Substitutions in a minibinder against the carrier domain of atnG

The target was the carrier domain of the non-reducing polyketide synthase atnG from Arthrinium sp.: GHRKTVESVLIACLIEETGMEESEILPSTFFAEIGVDSLMSISILSEIKNETGVELNASFLMEYPTLGDAQRQLRTLE

The starting design was a minibinder of 69 residues: SLSTKERFLADPRAFVAPFADNHNRRPAKAGWPTLDDEDVDNVIVYLDDLSQEQLRAEVARRKEKMAAS

Computed backbone of the complex, before any changes:
Amino acid sequence: GHRKTVESVLIACLIEETGMEESEILPSTFFAEIGVDSLMSISILSEIKNETGVELNASFLMEYPTLGDAQRQLRTLE
Amino acid sequence: SLSTKERFLADPRAFVAPFADNHNRRPAKAGWPTLDDEDVDNVIVYLDDLSQEQLRAEVARRKEKMAAS
Repeated sequence: GHRKTVESVLIACLIEETGMEESEILPSTFFAEIGVDSLMSISILSEIKNETGVELNASFLMEYPTLGDAQRQLRTLE
Repeated sequence: SLSTKERFLADPRAFVAPFADNHNRRPAKAGWPTLDDEDVDNVIVYLDDLSQEQLRAEVARRKEKMAAS
């Protein structure tokens, strides 16, 4: 069955917003470096909630500012 | 004049509204939702956690995006 993980939705949102390929968004990539601001951050978190039902803290992408930081935190929730 | 943080705290929704309106004028992509009232509340929470310097930087980036659109 097809089930979207929080991590997969996050990556999909980043690809859609930036136009970058998935291979270009590395664990060391800072969200701010690729244009994620407060509005985009909240839009991403809203999409994650819509797709997965998981509600992340509004400051999540600021608290975990690289893809790798976010991935590590998301994996502790699973 | 008032600091950026002081302007935000005086009326957070009025502070965020023009940026949220600008964001919502973007073309929809593959089910990407516009920001509703709950989302604006969450933006306010995000901005409330920022220092004065961080908030100034955030506003400057948003103004650049609005000018480029």

The site centred on a target helix bearing Ser38, Leu39, Met40, Ile42 and Ser43, preceded by a loop containing Asp37. Around it lay the target's acidic Glu16 and Glu17, basic Lys49, and nonpolar Ala58 and Met62. The binder faced this surface with helices 2, 3 and 4 and their connecting loops.

All structures and binding effects described here were computed rather than measured. Each variant was made from, and compared with, the best design so far, called the incumbent.

Changing binder Val43 to Leu, in helix 3, was predicted to weaken binding. Valine had rested against target Leu39 and Ile42, and the variant could not be placed reliably. Both side chains are hydrophobic, so the longer leucine may have been the wrong shape for this space. The starting design remained the incumbent.

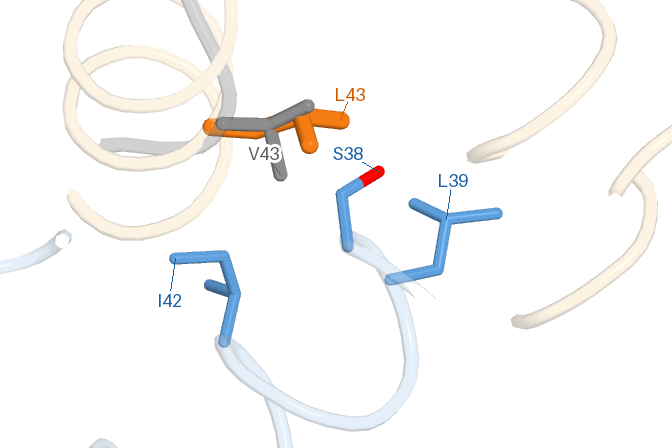
Binder Val43 to Leu, with the old side chain gray, the new one orange, and target Ser38, Leu39 and Ile42 blue. These views use one predicted model apiece and draw its polar contacts as dashes; the text goes by what most predictions agree on, which may be fewer bonds.

With binder Leu47 to Gln, also in helix 3, predicted binding was much weaker. Leucine had only grazed target Ser38, yet the variant had no dependable bound arrangement. So slight a contact did not explain the loss; perhaps the leucine supported the binder's own fold.

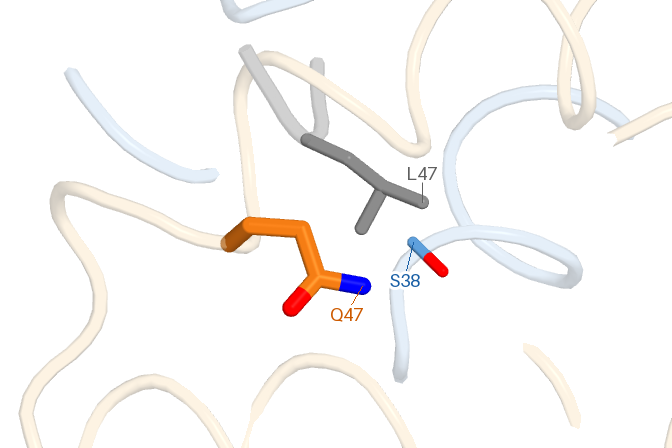
Binder Leu47 to Gln, overlaid on the earlier pose beside target Ser38.

Combining binder Ala20 to Gln, Leu35 to Glu and Asp39 to Ala was predicted to weaken binding greatly. Loop residue Leu35 had covered target Leu39 and Ser43, while binder Asp39 lay against target Ile42 and hydrogen-bonded to Ser46. Ala20 had hardly reached the target. No convincing complex emerged. A charge beside nonpolar surface and a missing hydrogen-bond acceptor were both plausible causes.

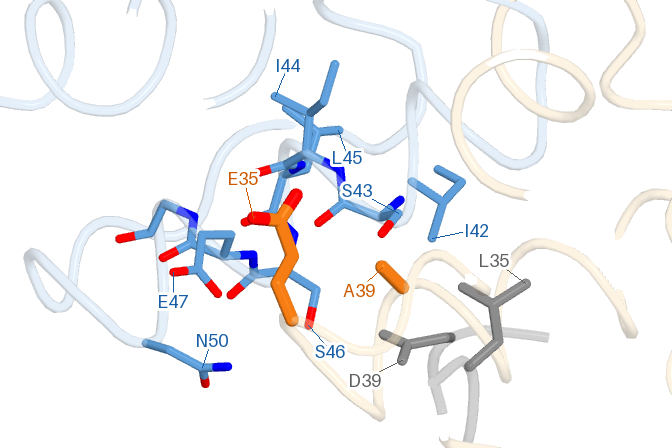
Binder Asp39 to Ala and Leu35 to Glu, overlaid on the earlier pose near target Ile42, Ser43 and Ser46.

The substitution of binder Glu58 to Ala, in helix 4, made predicted binding much weaker. Although close to the like charge of target Asp37, the glutamate had hydrogen-bonded to both the backbone and side chain of target Ser38. Alanine's methyl group could do neither, and the variant's placement was uncertain.

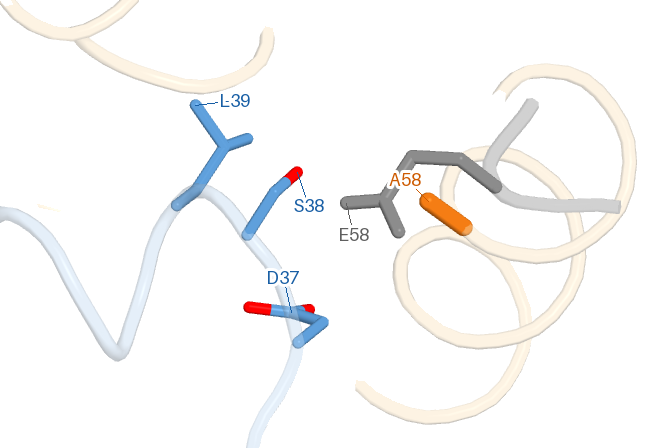
Binder Glu58 to Ala beside target Asp37, Ser38 and Leu39.

At the same binder position, Glu58 to Tyr was also predicted to weaken binding sharply, again without a reliable pose. Neither a small side chain nor a large one bearing a hydroxyl had replaced glutamate. This suggested that the carboxylate's fit to target Ser38 outweighed any repulsion from Asp37.

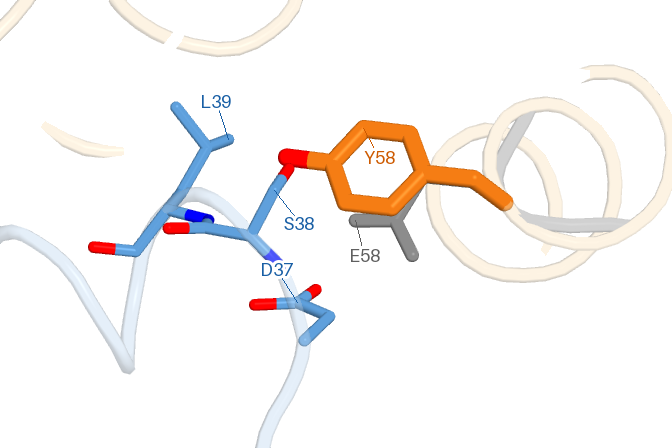
Binder Glu58 to Tyr, overlaid on the earlier pose by target Asp37, Ser38 and Leu39.

With binder His23 to Phe, in helix 2, the modelled interface improved greatly. Histidine had contacted target Leu39, whereas phenylalanine also reached Met40 and Ser43. The larger, nonpolar ring probably covered this hydrophobic patch more fully, without burying polar nitrogens. This variant became the incumbent.

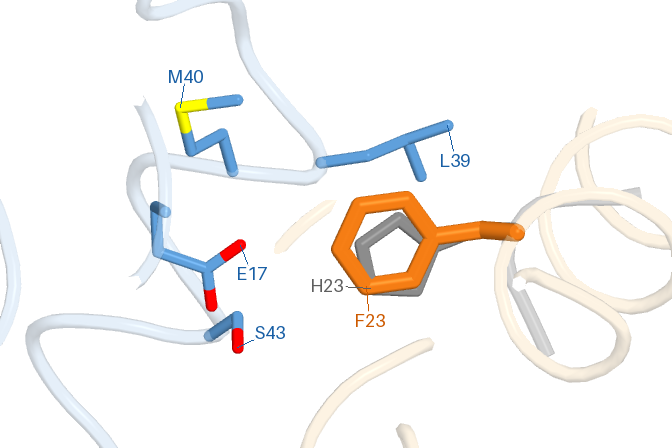
Binder His23 to Phe among target Glu17, Leu39, Met40 and Ser43.

The next variant joined binder Asn42 to Leu, Tyr46 to Glu and Arg62 to Gln, and its predicted binding was far weaker. Asparagine had touched target Ile42 and Ala58, tyrosine had lain against target Ser38 and Met62, and arginine had paired with target Asp37 while contacting Leu39. No trustworthy pose remained. Exchanging an aromatic ring for a charge beside methionine may have been costly, but that substitution was not isolated.

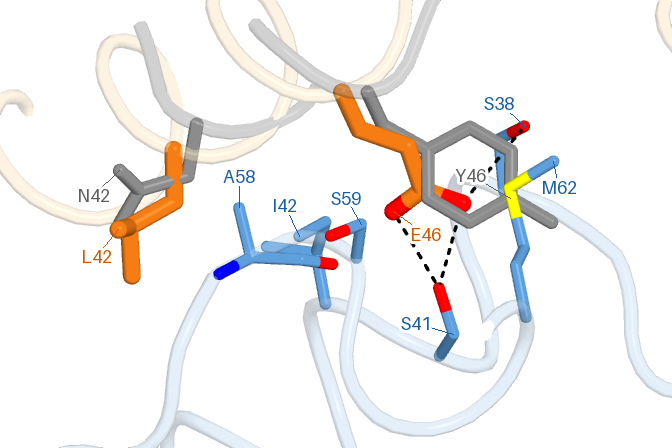
Binder Tyr46 to Glu and Asn42 to Leu near target Ser38, Ile42, Ala58 and Met62.

Binder Asp49 to Leu, in helix 3, was predicted to weaken binding severely. The aspartate had merely brushed target Ser59 and Met62, and the variant could not be positioned with confidence. These marginal contacts left the size of the effect unexplained.

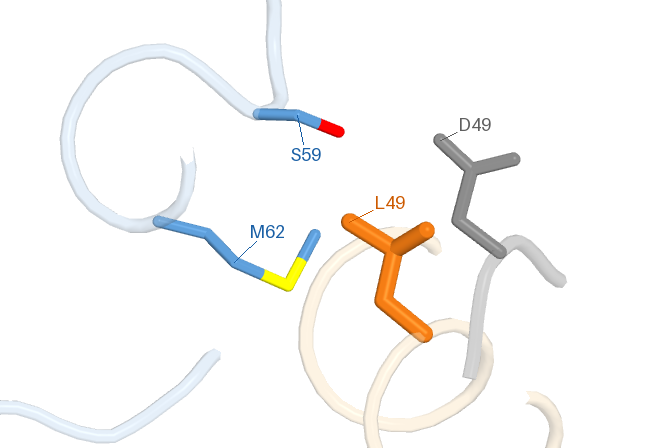
Binder Asp49 to Leu, overlaid on the earlier pose near target Ser59 and Met62.

Binder Arg62 to Leu, in helix 4, was predicted to strengthen binding. Leucine gave up the salt bridge to target Asp37 but fitted against both Asp37 and Leu39. Meanwhile binder Arg61 gained hydrogen bonds to the backbone of target Ala32 and Val36 and settled against Asp37, a contact that binder Glu58 lost. The benefit may therefore have come partly through a neighbour. Leu62 joined Phe23 in the incumbent.

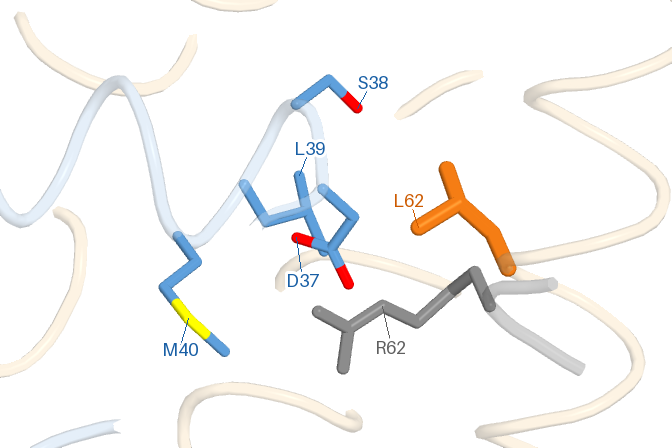
Binder Arg62 to Leu beside target Asp37, Ser38, Leu39 and Met40.

Changing binder Trp32 to Arg, in the loop after helix 2, left predicted binding about the same. Tryptophan had lain across target Cys13, Glu16 and Glu17, with a hydrogen bond to Glu17. Arginine formed a salt bridge to that glutamate, but binder Arg26 lost its own, and binder Asp49 lost contact with target Met62. One ion pair seemed simply to replace another, and the incumbent stood.

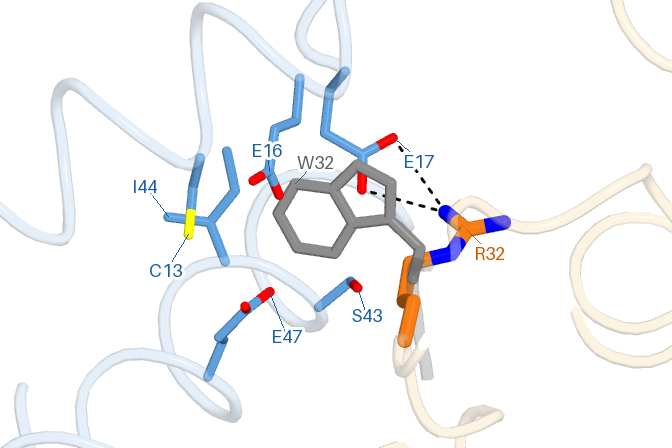
Binder Trp32 to Arg near target Cys13, Glu16 and Glu17.

With binder Pro33 to Ser, Tyr46 to Asn and Leu62 to Ile together, the modelled interface deteriorated greatly. Position 33 stayed peripheral, and isoleucine kept leucine's partners. Asn46 still touched target Met62 and hydrogen-bonded to the backbone of Ala58, but no longer reached Ser38. Along helix 3, binder Glu38, Val45 and Asp49 lost their respective interactions with target Lys49, Ala58 and Ser59. That helix had apparently become less well seated, despite the new hydrogen bond.

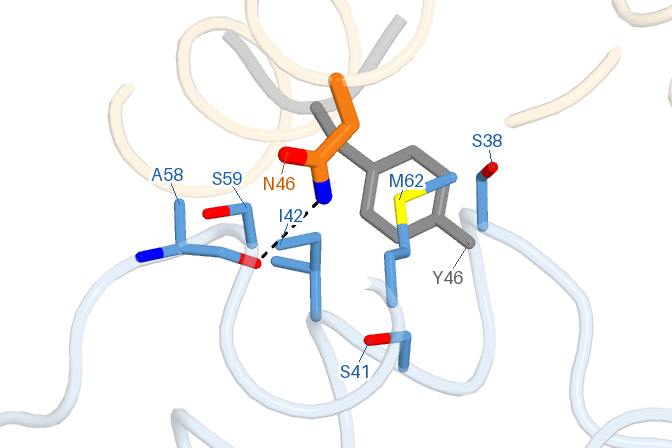
Binder Tyr46 to Asn near target Ser38, Ala58 and Met62.

For binder Trp32 to Phe, Glu38 to Ile and Arg61 to Met, predicted binding was much weaker, and the pose was unresolved. The nonpolar replacements could not supply tryptophan's hydrogen bond to target Glu17, glutamate's salt bridge to target Lys49, or arginine's bonds to the target backbone at Ala32 and Val36. Any of these losses could have contributed.

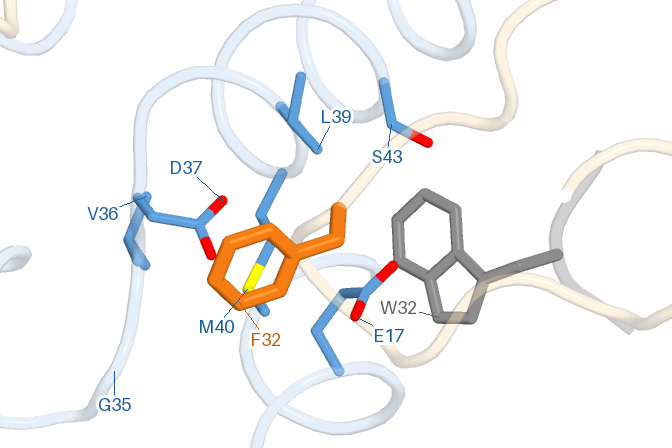
Binder Trp32 to Phe, overlaid on the earlier pose with target Glu17, Met40 and Ser43.

A variant carrying binder Ala20 to Leu, Phe23 to Leu and Arg61 to Pro was predicted to weaken binding greatly. Both leucines touched target Leu39, but position 23 no longer reached target Met40 or Ser43, and proline made no lasting contact. Binder Leu35 also came away from target Leu39, and binder Asp39 and Asn42 from target Ile42. Proline, which lacks a backbone amide hydrogen, may additionally have disturbed helix 4.

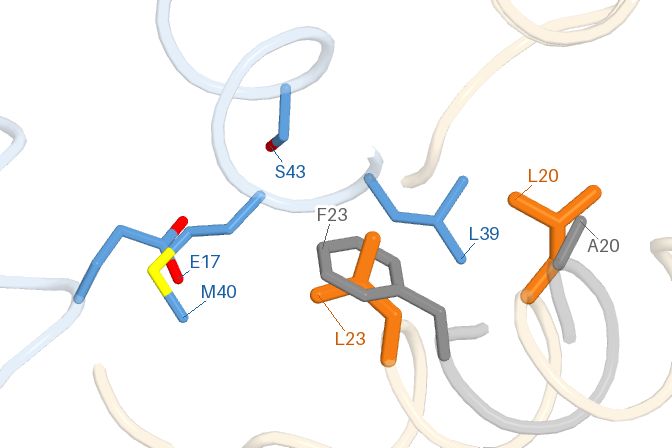
Binder Phe23 to Leu and Ala20 to Leu near target Leu39, Met40 and Ser43.

After binder Asp49 to Met, predicted binding was essentially unchanged, and the substitution was not kept. In this incumbent, aspartate hydrogen-bonded to target Ser59 and touched Met62, but sat near the like charge of target Glu63. Methionine leaned on Ser59 instead, while binder Tyr46 gained contact with target Ile42. Gains and losses may have cancelled. The position evidently did not require a charge, so leucine's earlier result might have reflected its branched shape or the different incumbent.

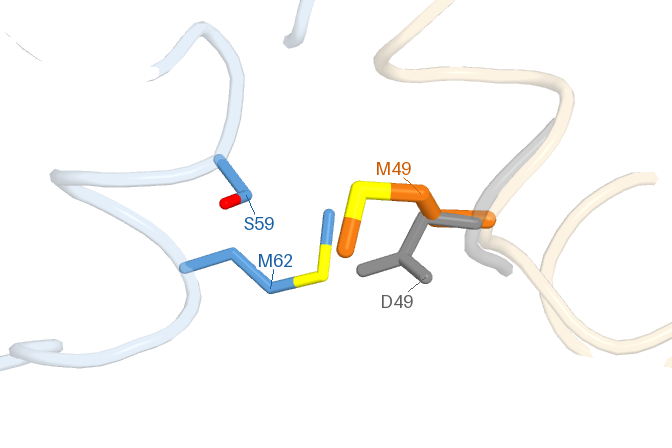
Binder Asp49 to Met beside target Ser59 and Met62.

Binder Ala30 to His, Trp32 to Tyr and Leu62 to Tyr together made the modelled interface deteriorate sharply. Histidine found no stable partner. Tyr32 kept a hydrogen bond to target Glu17 but not tryptophan's contacts with Cys13 and Glu16. Tyr62 retained leucine's contacts and added a hydrogen bond to target Ser38. However, binder Asp49 and Arg61 lost hydrogen bonds to target Ser59 and Ala32, respectively, and binder Leu50 left target Met62. The new rings may have shifted the wider fit.

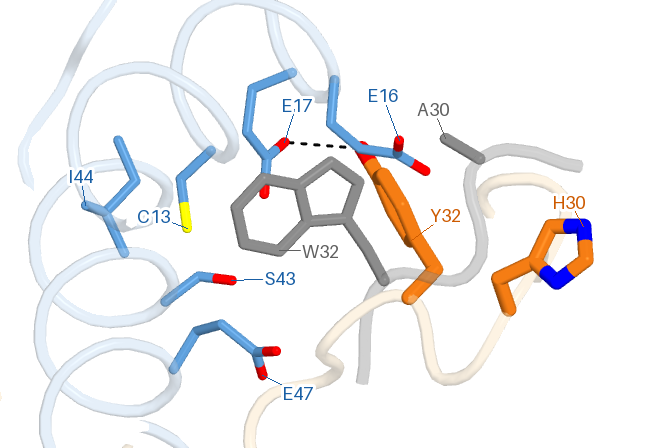
Binder Trp32 to Tyr and Ala30 to His near target Cys13, Glu16 and Glu17.

With binder Ala30 to Gly, Leu50 to Arg and Lys65 to Thr, predicted binding was far weaker, and the binder adopted a different pose. Leu50 had rested on target Met62, whereas arginine paired with target Glu55, near the like charge of Lys49. Lys65 had formed a salt bridge with target Asp37 and a hydrogen bond to the backbone of Gly35; threonine held neither. Position 30 remained marginal. Losing both a hydrophobic contact and a polar anchor plausibly allowed the move.

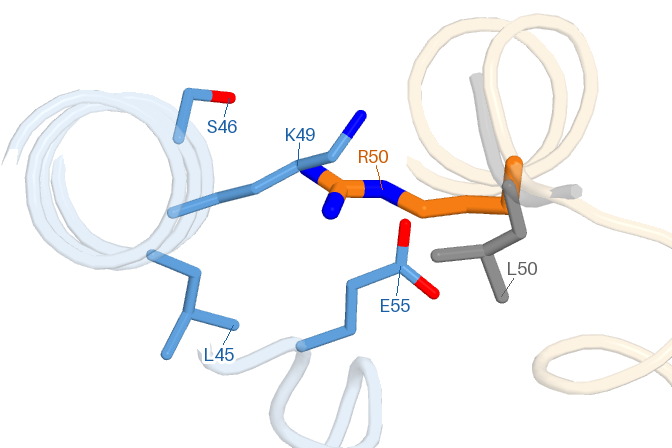
Binder Leu50 to Arg near target Lys49 and Glu55, with the old binder overlaid on the new pose.

Binder Ala20 to Glu, in helix 2, made no appreciable difference to predicted binding and was not retained. Like alanine, glutamate only skimmed target Leu39, although binder Phe19 now settled against that residue. Position 20 was probably exposed enough to leave a charge in water.

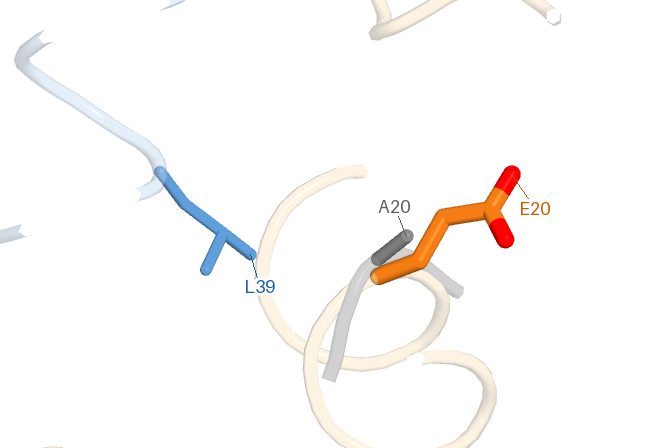
Binder Ala20 to Glu beside target Leu39.

When binder Ala20 to Val, Pro27 to Gln and Trp32 to Arg were combined, the modelled interface improved. Valine stayed at the fringe of target Leu39. Gln27 hydrogen-bonded to target Glu17, where proline had made no persistent contact, and Arg32 formed a salt bridge to the same glutamate while touching Glu16. Binder Leu35 and Tyr46 gained contact with target Ile42, although binder Arg26 lost its salt bridge and Asp49 its hold on target Ser59 and Met62. Since Arg32 alone had been neutral, the gain presumably needed one or both of the other substitutions, perhaps through the added hydrogen bond or a more regular helix 2. All three were carried forward.

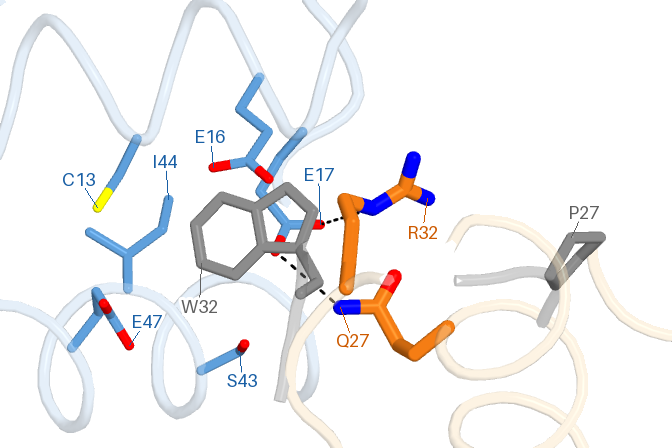
Binder Trp32 to Arg and Pro27 to Gln near target Cys13, Glu16 and Glu17.

Changing binder Leu35 to Phe left predicted binding much as it was. The ring met the same target residues, Leu39, Ile42 and Ser43, while binder Asp39 lost contact with Ile42. This loop position seemed to accommodate a larger hydrophobic group without profiting from it, and leucine stayed.

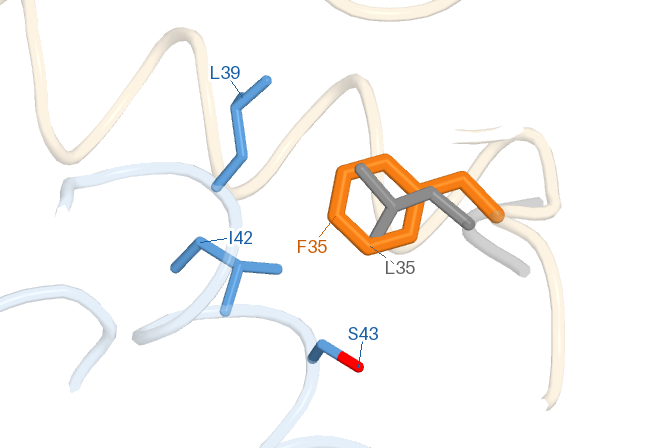
Binder Leu35 to Phe against target Leu39, Ile42 and Ser43.

The best design overall carried Ala20 to Val, His23 to Phe, Pro27 to Gln, Trp32 to Arg and Arg62 to Leu. Its interface was modelled with confidence, and its predicted binding was much stronger than that of the start.

Its sequence was: SLSTKERFLADPRAFVAPFVDNFNRRQAKAGRPTLDDEDVDNVIVYLDDLSQEQLRAEVARLKEKMAAS

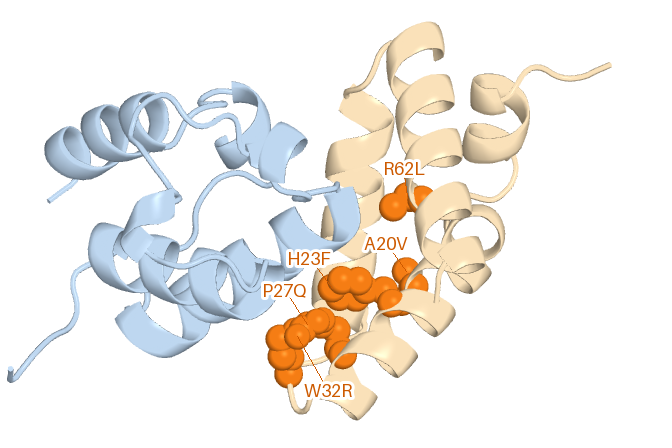
The final complex, with the target pale blue, the binder pale orange, and side chains that differ from the start as orange spheres.

Taken together, the predictions favored nonpolar cover over target Leu39, Met40 and Ile42, with attention to shape. On the binder, that meant phenylalanine at 23, leucine or phenylalanine at 35, valine rather than leucine at 43, and leucine rather than arginine at 62. Binder Tyr46 and Leu50 extended the cover to target Met62, although they were changed only alongside other residues.

Around this centre, the predictions favored well-placed polar groups, most clearly binder Glu58 against target Ser38. With less direct evidence, they also supported binder Arg61 and Lys65 along the target surface from Ala32 to Asp37, Gln27 with Arg32 at target Glu17, and binder Glu38 and Asp39 facing target Lys49 and Ser46. Binder position 20 tolerated some variety. The models argued against glutamine at binder position 47, leucine at 49, alanine or tyrosine at 58, and combinations that put charges into the hydrophobic contacts or stripped the polar anchors around them.